# An antibody Fv against a MoaD/ThiS family protein

The target is a MoaD/ThiS family protein from a Sphingobacteriaceae bacterium.

Target sequence: MEDIRIDLYGVLAEIAGKQQLIYSNIKDIHSLKKKVNTNFPEMDAYNYIIAINNMIVHENVQIPLGSSIALMPPFSGG

Starting Fv, numbered sequentially along each chain: VH: EVQLQQSGPGLVKPSQTLSLTCAISGDSFTNTNTDWNWIRQSPSRGLEWLGRTAYKAFVLNDYAVSVKSRITINPDTSKNQFSLQLNSVTPEDTAVYYCARLLILSSEGIVVNAYDVWGQGTMVTVSS VL: QAVVTQPASVSGSPGQSITISCTGTSSKIKNLDNVSWYQQHPGKAPKLIIYEVSKRPSGISYRFSGSKSGNTASLTISGLQAEDEANYYCSSDYKPGSFGGGTKVTVL

A model of the two together, with the target as the first chain:
Amino acid sequence: MEDIRIDLYGVLAEIAGKQQLIYSNIKDIHSLKKKVNTNFPEMDAYNYIIAINNMIVHENVQIPLGSSIALMPPFSGG
Amino acid sequence: EVQLQQSGPGLVKPSQTLSLTCAISGDSFTNTNTDWNWIRQSPSRGLEWLGRTAYKAFVLNDYAVSVKSRITINPDTSKNQFSLQLNSVTPEDTAVYYCARLLILSSEGIVVNAYDVWGQGTMVTVSS
Amino acid sequence: QAVVTQPASVSGSPGQSITISCTGTSSKIKNLDNVSWYQQHPGKAPKLIIYEVSKRPSGISYRFSGSKSGNTASLTISGLQAEDEANYYCSSDYKPGSFGGGTKVTVL
């Protein structure tokens, strides 16, 4: 399976109108951000936090197959 | 077998705080493939999602707009529990309250994205 | 406001098939994704019967099936039985935690 699933929290879920995004052919964080920000330009204004397998990532890294991915507001959404 | 066990008082006076607890067995609050939810049900309103708590590198909470100013959901990871507090209740908050697990992905890799385990329900009446 | 709507009631005779609809309420809802269905008997918690539009959890009868077309999802109960008399709720991920208003199924 080449699809990745991205769980959205806080205002990010509100912007998308969904709790989860499903994309194919996304292999690293740079590609993920490009896809998300292109589809949801309002999210580009946020410096949202990305977690892969429960670990916050700050740099471009590869996304292992079957990873759990979450996008979160920079201050815990509520 | 995953089970959710609810506890808390069933009668609350107007203007007071409704407080309930949900204990998780057979799974962990920190399971990153799950969200932990409070949902209530009244005869006139059907099922109403109140909010969720989840662990994704840190604790995340989302609340329904209708209750956002009055609600708090707090996990207690050491007890494998999560709570609901709803402040300043009125009779319109009278409902059966459920906790529920939203399972995103099963341990076998199956995408679920549904409320697959529910607590037994707590009837909460808000009355003088 | 509900993101999805359901009929208030549906009835059928034993052995027949019935269908319950779950329809997006906004023109922005072009397609319902990740629809789940819940059965609730009086005094009991809801029980998941269909997830991801059409999939059955282990232990759920093949008589329950789900489908979708555009902004409408459907739950079909074939071979209707007395124990199917319950309330049925749909949920979609269009807006976090959205449930339909529920459909009471009556077995005649």

Every structure and effect described here comes from computational prediction, and binding has not been measured.

## Around target Y9

What happens with heavy-chain D35→Y and R52→W together? The pair is predicted to diminish binding. D35 hydrogen-bonds to target Y9, while R52 lies against that ring and hydrogen-bonds to the target L8 backbone. The variant cannot be placed reliably, perhaps because two added rings crowd the site. The starting design remains the reference, the best so far, on which each trial builds.

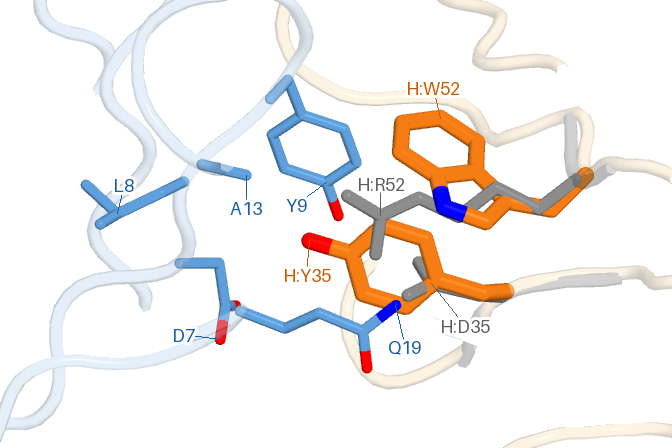
Heavy-chain D35→Y and R52→W overlaid on the earlier pose near target L8 and Y9, with old side chains gray, new ones orange and target residues blue. Here and below, any dashes link polar atoms that lie close in one sampled model; the description keeps to bonds found in a majority of the models.

And heavy-chain R52→M with light-chain G97→A? Predicted binding is about unchanged, and neither swap is kept. Methionine gives up the bond to target L8 but still rests on Y9, as a long, flexible side chain can. A97 makes no lasting contact, although new light-chain contacts with target A13, K18 and Q20 may compensate.

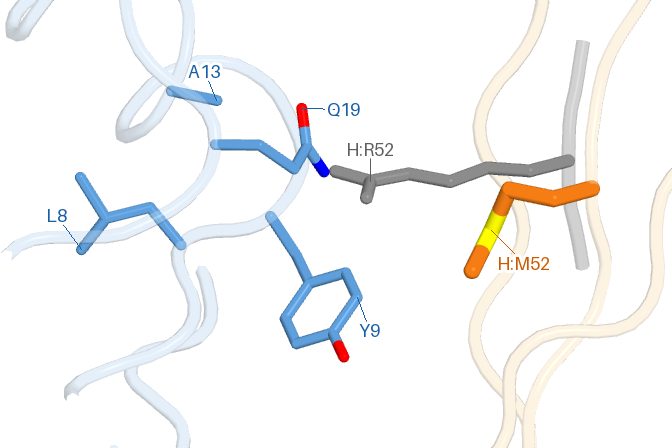
Heavy-chain R52→M beside target L8 and Y9.

## CDR-L3 and its surroundings

How do light-chain D93→P and Y94→P fare? They are predicted to diminish binding. The original residues only graze the target around G17 and K18, yet the variant has no dependable pose. Consecutive prolines may force the loop into an unsuitable shape.

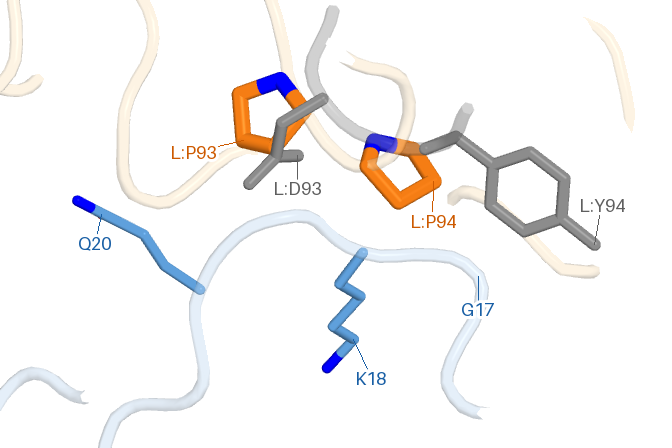
Light-chain D93→P and Y94→P near target G17, K18 and Q20.

What about heavy-chain V59→G with light-chain K95→Y? This trial is predicted to boost binding and becomes the reference. Lysine merely brushes target G17, whereas tyrosine spreads across A13, E14, G17, K18 and Q19, with a backbone-to-backbone hydrogen bond to G17. The broad ring is the likelier contributor, since neither residue at 59 holds the target, but nearby CDR-H2 contacts also shift.

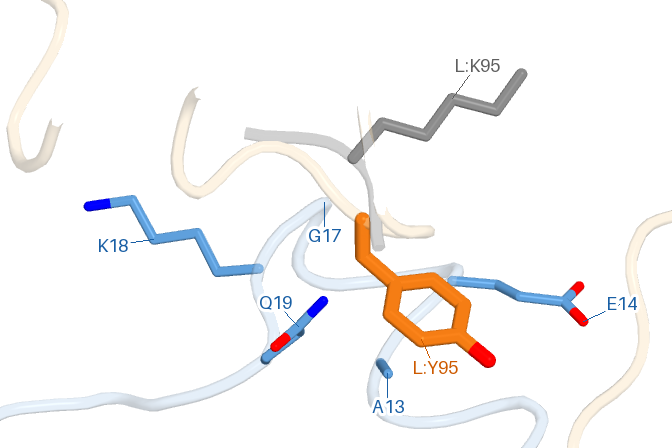
Light-chain K95→Y with target A13, E14, G17, K18 and Q19.

What follows from heavy-chain F58→M plus light-chain Y95→L? Together they are predicted to diminish binding sharply. F58 covers target A51, N54, I56, M72 and F75, so two well-packed rings disappear at once. With no trustworthy pose, this trial cannot tell us which matters more.

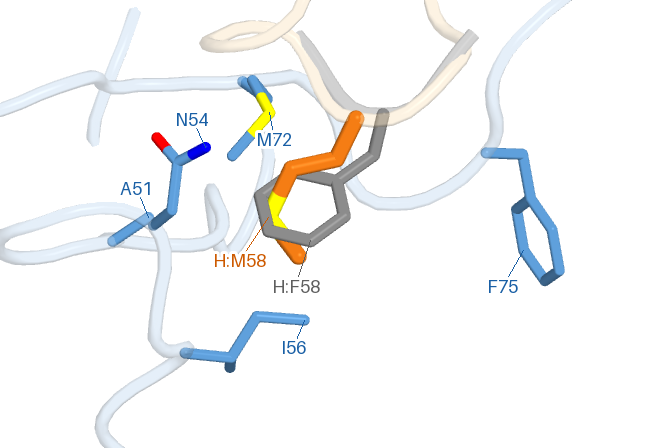
Heavy-chain F58→M near target A51, N54, I56, M72 and F75.

## The tip of CDR-H2

Suppose heavy-chain F58→M comes with heavy-chain G59→V instead? Now the swaps are predicted to boost binding, and both enter the reference. Methionine keeps the hydrophobic contacts with target I56, M72 and F75. V59 makes no steady contact, but may firm up the loop, as heavy-chain A57 regains a backbone hydrogen bond to target N54. Methionine's acceptability here casts suspicion on Y95→L in the previous trial.

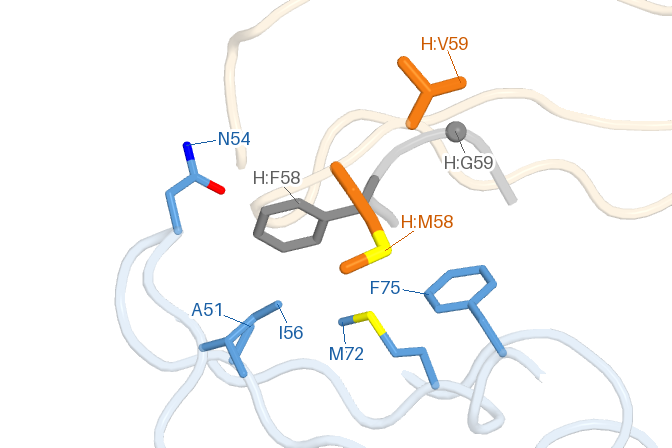
Heavy-chain F58→M and G59→V near target I56, M72 and F75.

Where do heavy-chain M58→F and light-chain D93→Y lead? The combination is predicted to diminish binding greatly. Phenylalanine still meets target I56 and M72, though not F75. In the reference, D93 forms a salt bridge with target K18 and a backbone hydrogen bond with Q19. Tyrosine packs on target Q19 and Q20 but makes neither bond, and light-chain Y95 loses much of its hold, suggesting that the aspartate helps seat the loop.

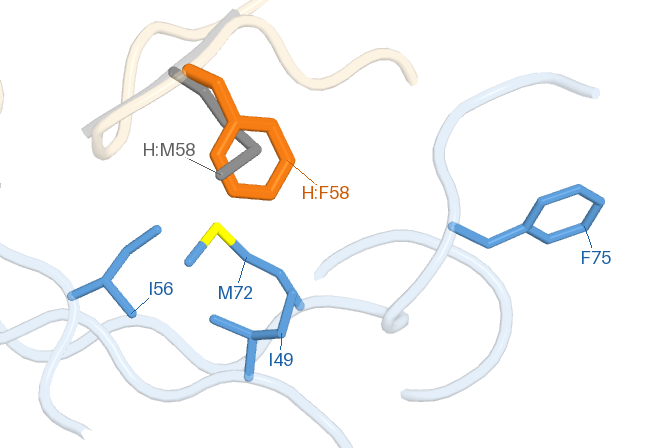
Heavy-chain M58→F near target I49, I56, M72 and F75.

What do heavy-chain M58→I and L105→K bring? They are predicted to boost binding, giving a new reference. Isoleucine touches only target M72, but lysine reaches the target G66 backbone with a hydrogen bond, where leucine had no stable contact. Heavy-chain N33 also gains a hydrogen bond to target S68, and heavy-chain I104 settles against D7. The benefit may lie along this polar edge.

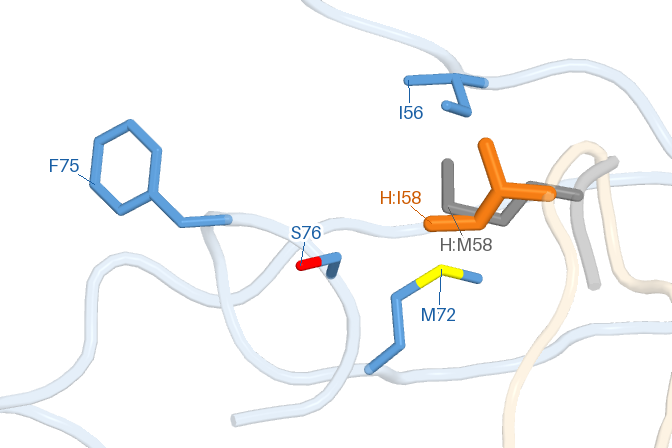
Heavy-chain M58→I near target I56, M72, F75 and S76.

Does anything change with heavy-chain I58→M and E108→Y? Predicted binding stays about level, so the reference stands. Methionine trades packing on target M72 for glancing contact with I56 and F75. Neither residue at 108 engages the target steadily.

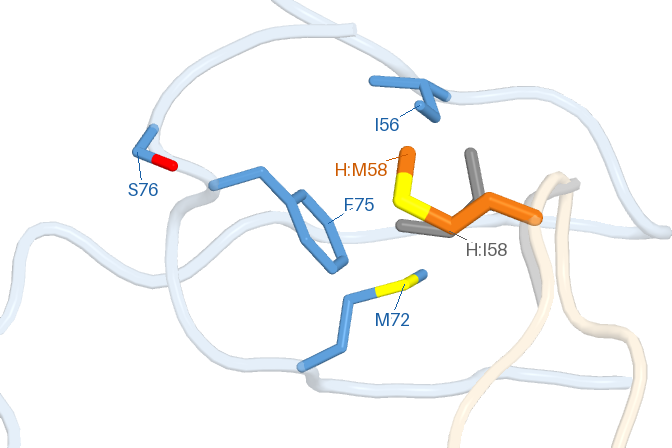
Heavy-chain I58→M beside target I56, M72 and F75.

## The Y9 site and its flanks

How does the design respond to heavy-chain K56→R and S107→R? A large drop in binding is predicted. Lysine lies against target Y9 and A70; arginine keeps A70 but hydrogen-bonds to Y9 instead of packing on it. Position 107 has no settled contact either way, and heavy-chain I104 leaves target D7. Lysine's slimmer tip may fit better, though these modest changes do not fully explain the drop.

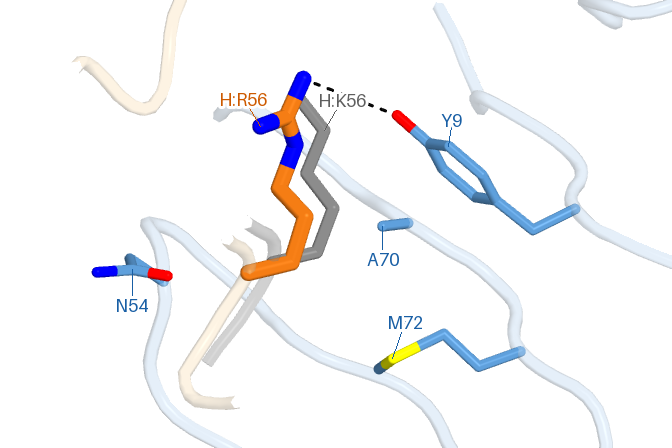
Heavy-chain K56→R beside target Y9 and A70.

What of heavy-chain D35→F with I104→H? These swaps are predicted to diminish binding substantially, and no reliable pose emerges. Phenylalanine cannot reproduce aspartate's hydrogen bond to target Y9, and histidine replaces the side chain resting on target D7. Both aromatics tried at 35 accompany losses, hinting at a need for something small and polar, but neither is tested alone.

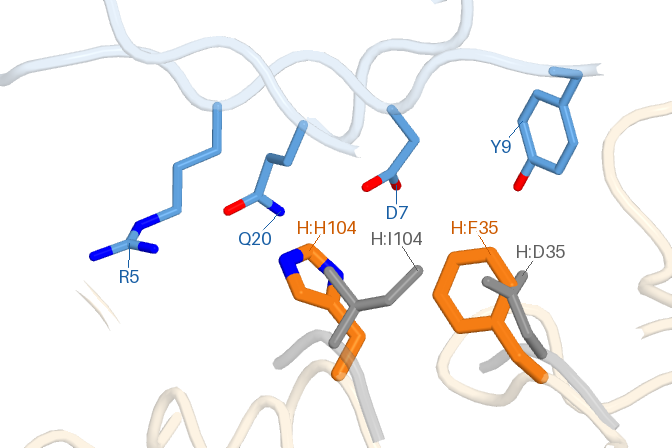
Heavy-chain D35→F and I104→H near target D7 and Y9.

And if heavy-chain R52→I is paired with light-chain E52→R? The pair is predicted to diminish binding severely, leaving the pose uncertain. Isoleucine cannot bond to the target L8 backbone, but neither could the tolerated methionine. Its branching may matter, or the cause may be light-chain E52, whose salt bridge to target R5 gives way to a like charge.

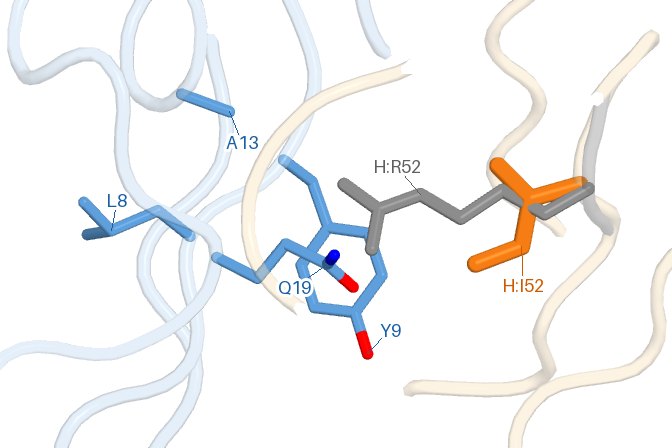
Heavy-chain R52→I overlaid on the earlier pose near target L8 and Y9.

What comes of heavy-chain A57→S and light-chain Y95→E? Predicted binding is much diminished. Serine preserves alanine's backbone bond to target N54 and its packing on I56. Glutamate keeps the backbone bond to target G17 but loses all of tyrosine's packing, so the ring's surface seems to be what counts. A negative charge near target E14 may add to the cost.

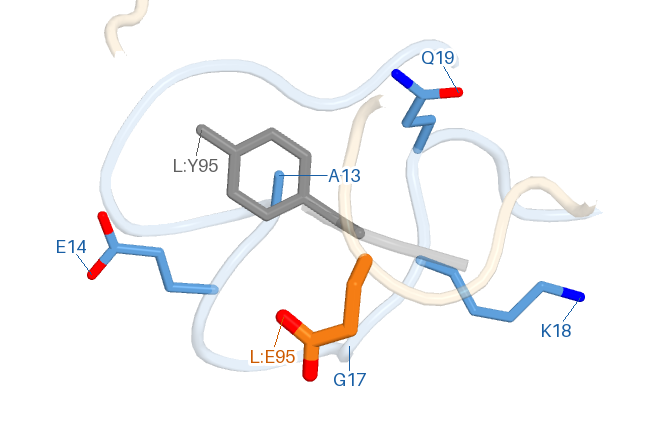
Light-chain Y95→E with target A13, E14, G17, K18 and Q19.

How about heavy-chain R52→K with K56→A? This trial is predicted to diminish binding markedly and yields no convincing placement. Lysine retains arginine's charge with less reach, while alanine is probably too short to lie across target Y9 and A70. Two neighbors of Y9 change together, so their effects cannot be separated.

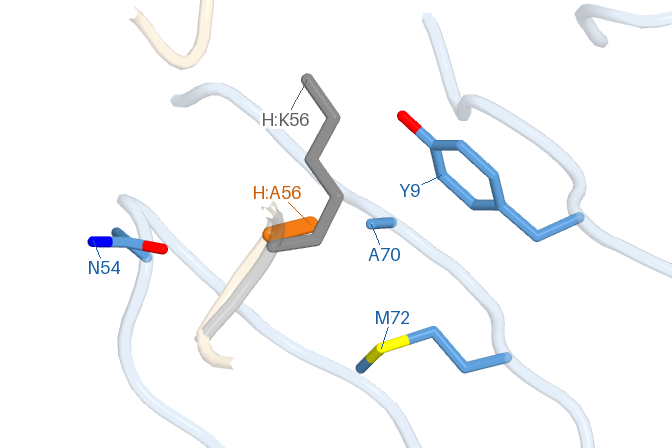
Heavy-chain K56→A near target Y9 and A70.

## CDR-H2 and the other loops

What is the effect of heavy-chain A57→I with light-chain E52→Y? They are predicted to diminish binding considerably. Isoleucine keeps alanine's contacts and adds packing on target N54, but heavy-chain A54 and Y55 lose touch with target Y9 and N54, respectively, as though the bulk displaces the loop. Meanwhile, tyrosine turns the salt bridge with target R5 into a hydrogen bond lacking charge pairing.

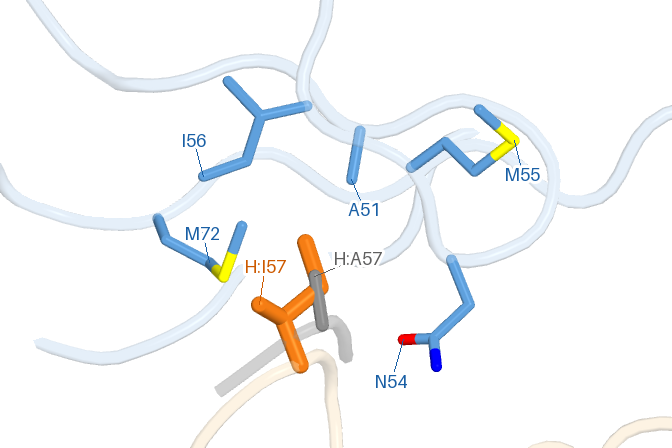
Heavy-chain A57→I beside target N54 and I56.

Now take heavy-chain A57→T and K105→S: what happens? Binding is predicted to fall steeply, and the pose is unresolved. Threonine adds a branch beside target N54 and I56, and serine is probably too short to reach target G66. Every enlargement of A57 accompanies a loss, though always with a second plausible cause.

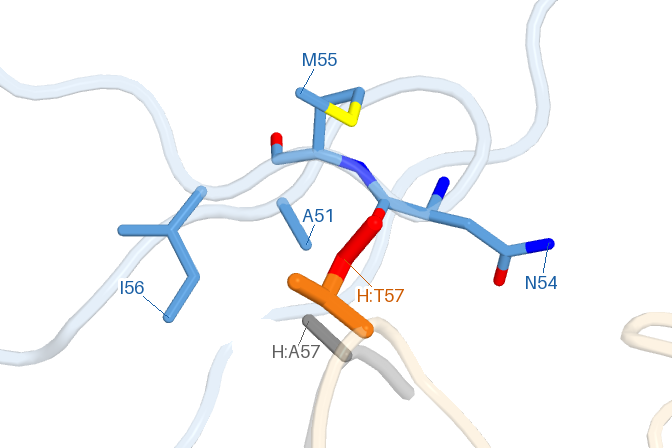
Heavy-chain A57→T near target N54 and I56.

Where do heavy-chain I58→M and I110→E leave us? With essentially the same predicted binding and the same reference. Methionine packs on target M72 as isoleucine does, and position 110 makes no consistent contact. Two level results with I58→M suggest that the earlier gain owed more to heavy-chain L105→K.

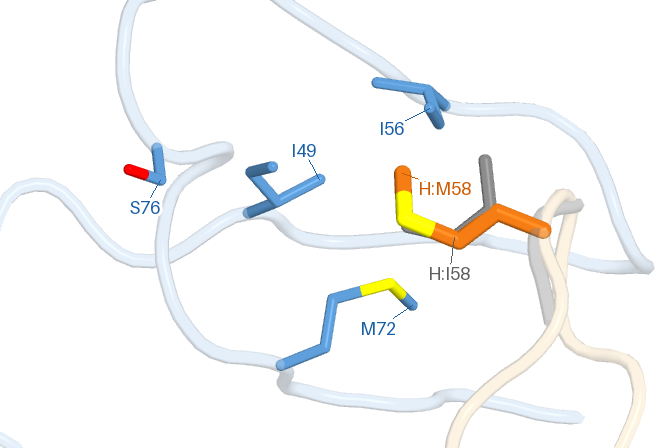
Heavy-chain I58→M near target I56 and M72.

What happens when heavy-chain K56→R joins light-chain Y95→S? The swaps are predicted to diminish binding strongly, with no credible pose. Arginine again alters the side chain lying on target Y9 and A70, and serine is too small to cover target A13, E14 and G17 to Q19. Either could be responsible.

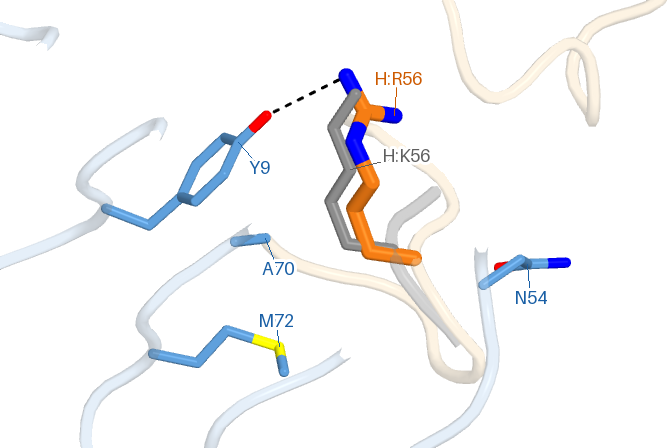
Heavy-chain K56→R near target Y9 and A70.

## What the target asks of a binder

The best design carries heavy-chain F58→I and L105→K and light-chain K95→Y, with heavy-chain V59 restored. It is predicted to bind far better than the starting Fv, with moderate confidence in its interface.

Final sequence: VH: EVQLQQSGPGLVKPSQTLSLTCAISGDSFTNTNTDWNWIRQSPSRGLEWLGRTAYKAIVLNDYAVSVKSRITINPDTSKNQFSLQLNSVTPEDTAVYYCARLLIKSSEGIVVNAYDVWGQGTMVTVSS VL: QAVVTQPASVSGSPGQSITISCTGTSSKIKNLDNVSWYQQHPGKAPKLIIYEVSKRPSGISYRFSGSKSGNTASLTISGLQAEDEANYYCSSDYYPGSFGGGTKVTVL

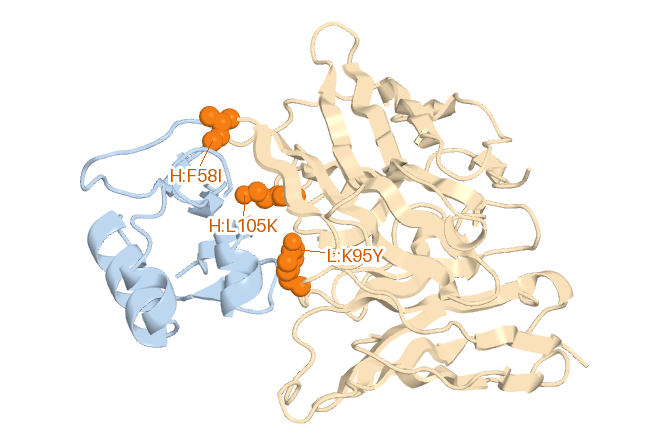
The final complex, with the target pale blue, the binder pale orange and side chains that differ from the start as orange spheres.

Because the swaps come in pairs, preferences at single positions are inferences. The predictions favor surrounding target Y9 with a small hydrogen-bonding residue at heavy-chain 35 and long side chains at heavy-chain 52 and 56: arginine or perhaps methionine at the first, lysine at the second. Near target N54, I56 and M72, they favor a small heavy-chain A57 followed by isoleucine or methionine. Heavy-chain 105 appears to suit a long hydrogen-bond donor that reaches target G66.

On the light chain, the predictions favor tyrosine at 95, spread over target A13, E14 and G17 to Q19, and acidic residues at 52 and 93 to pair with target R5 and K18. They disfavor removing that ring or those charges, putting consecutive prolines in CDR-L3, adding aromatics at heavy-chain 35, replacing heavy-chain K56 and enlarging heavy-chain A57.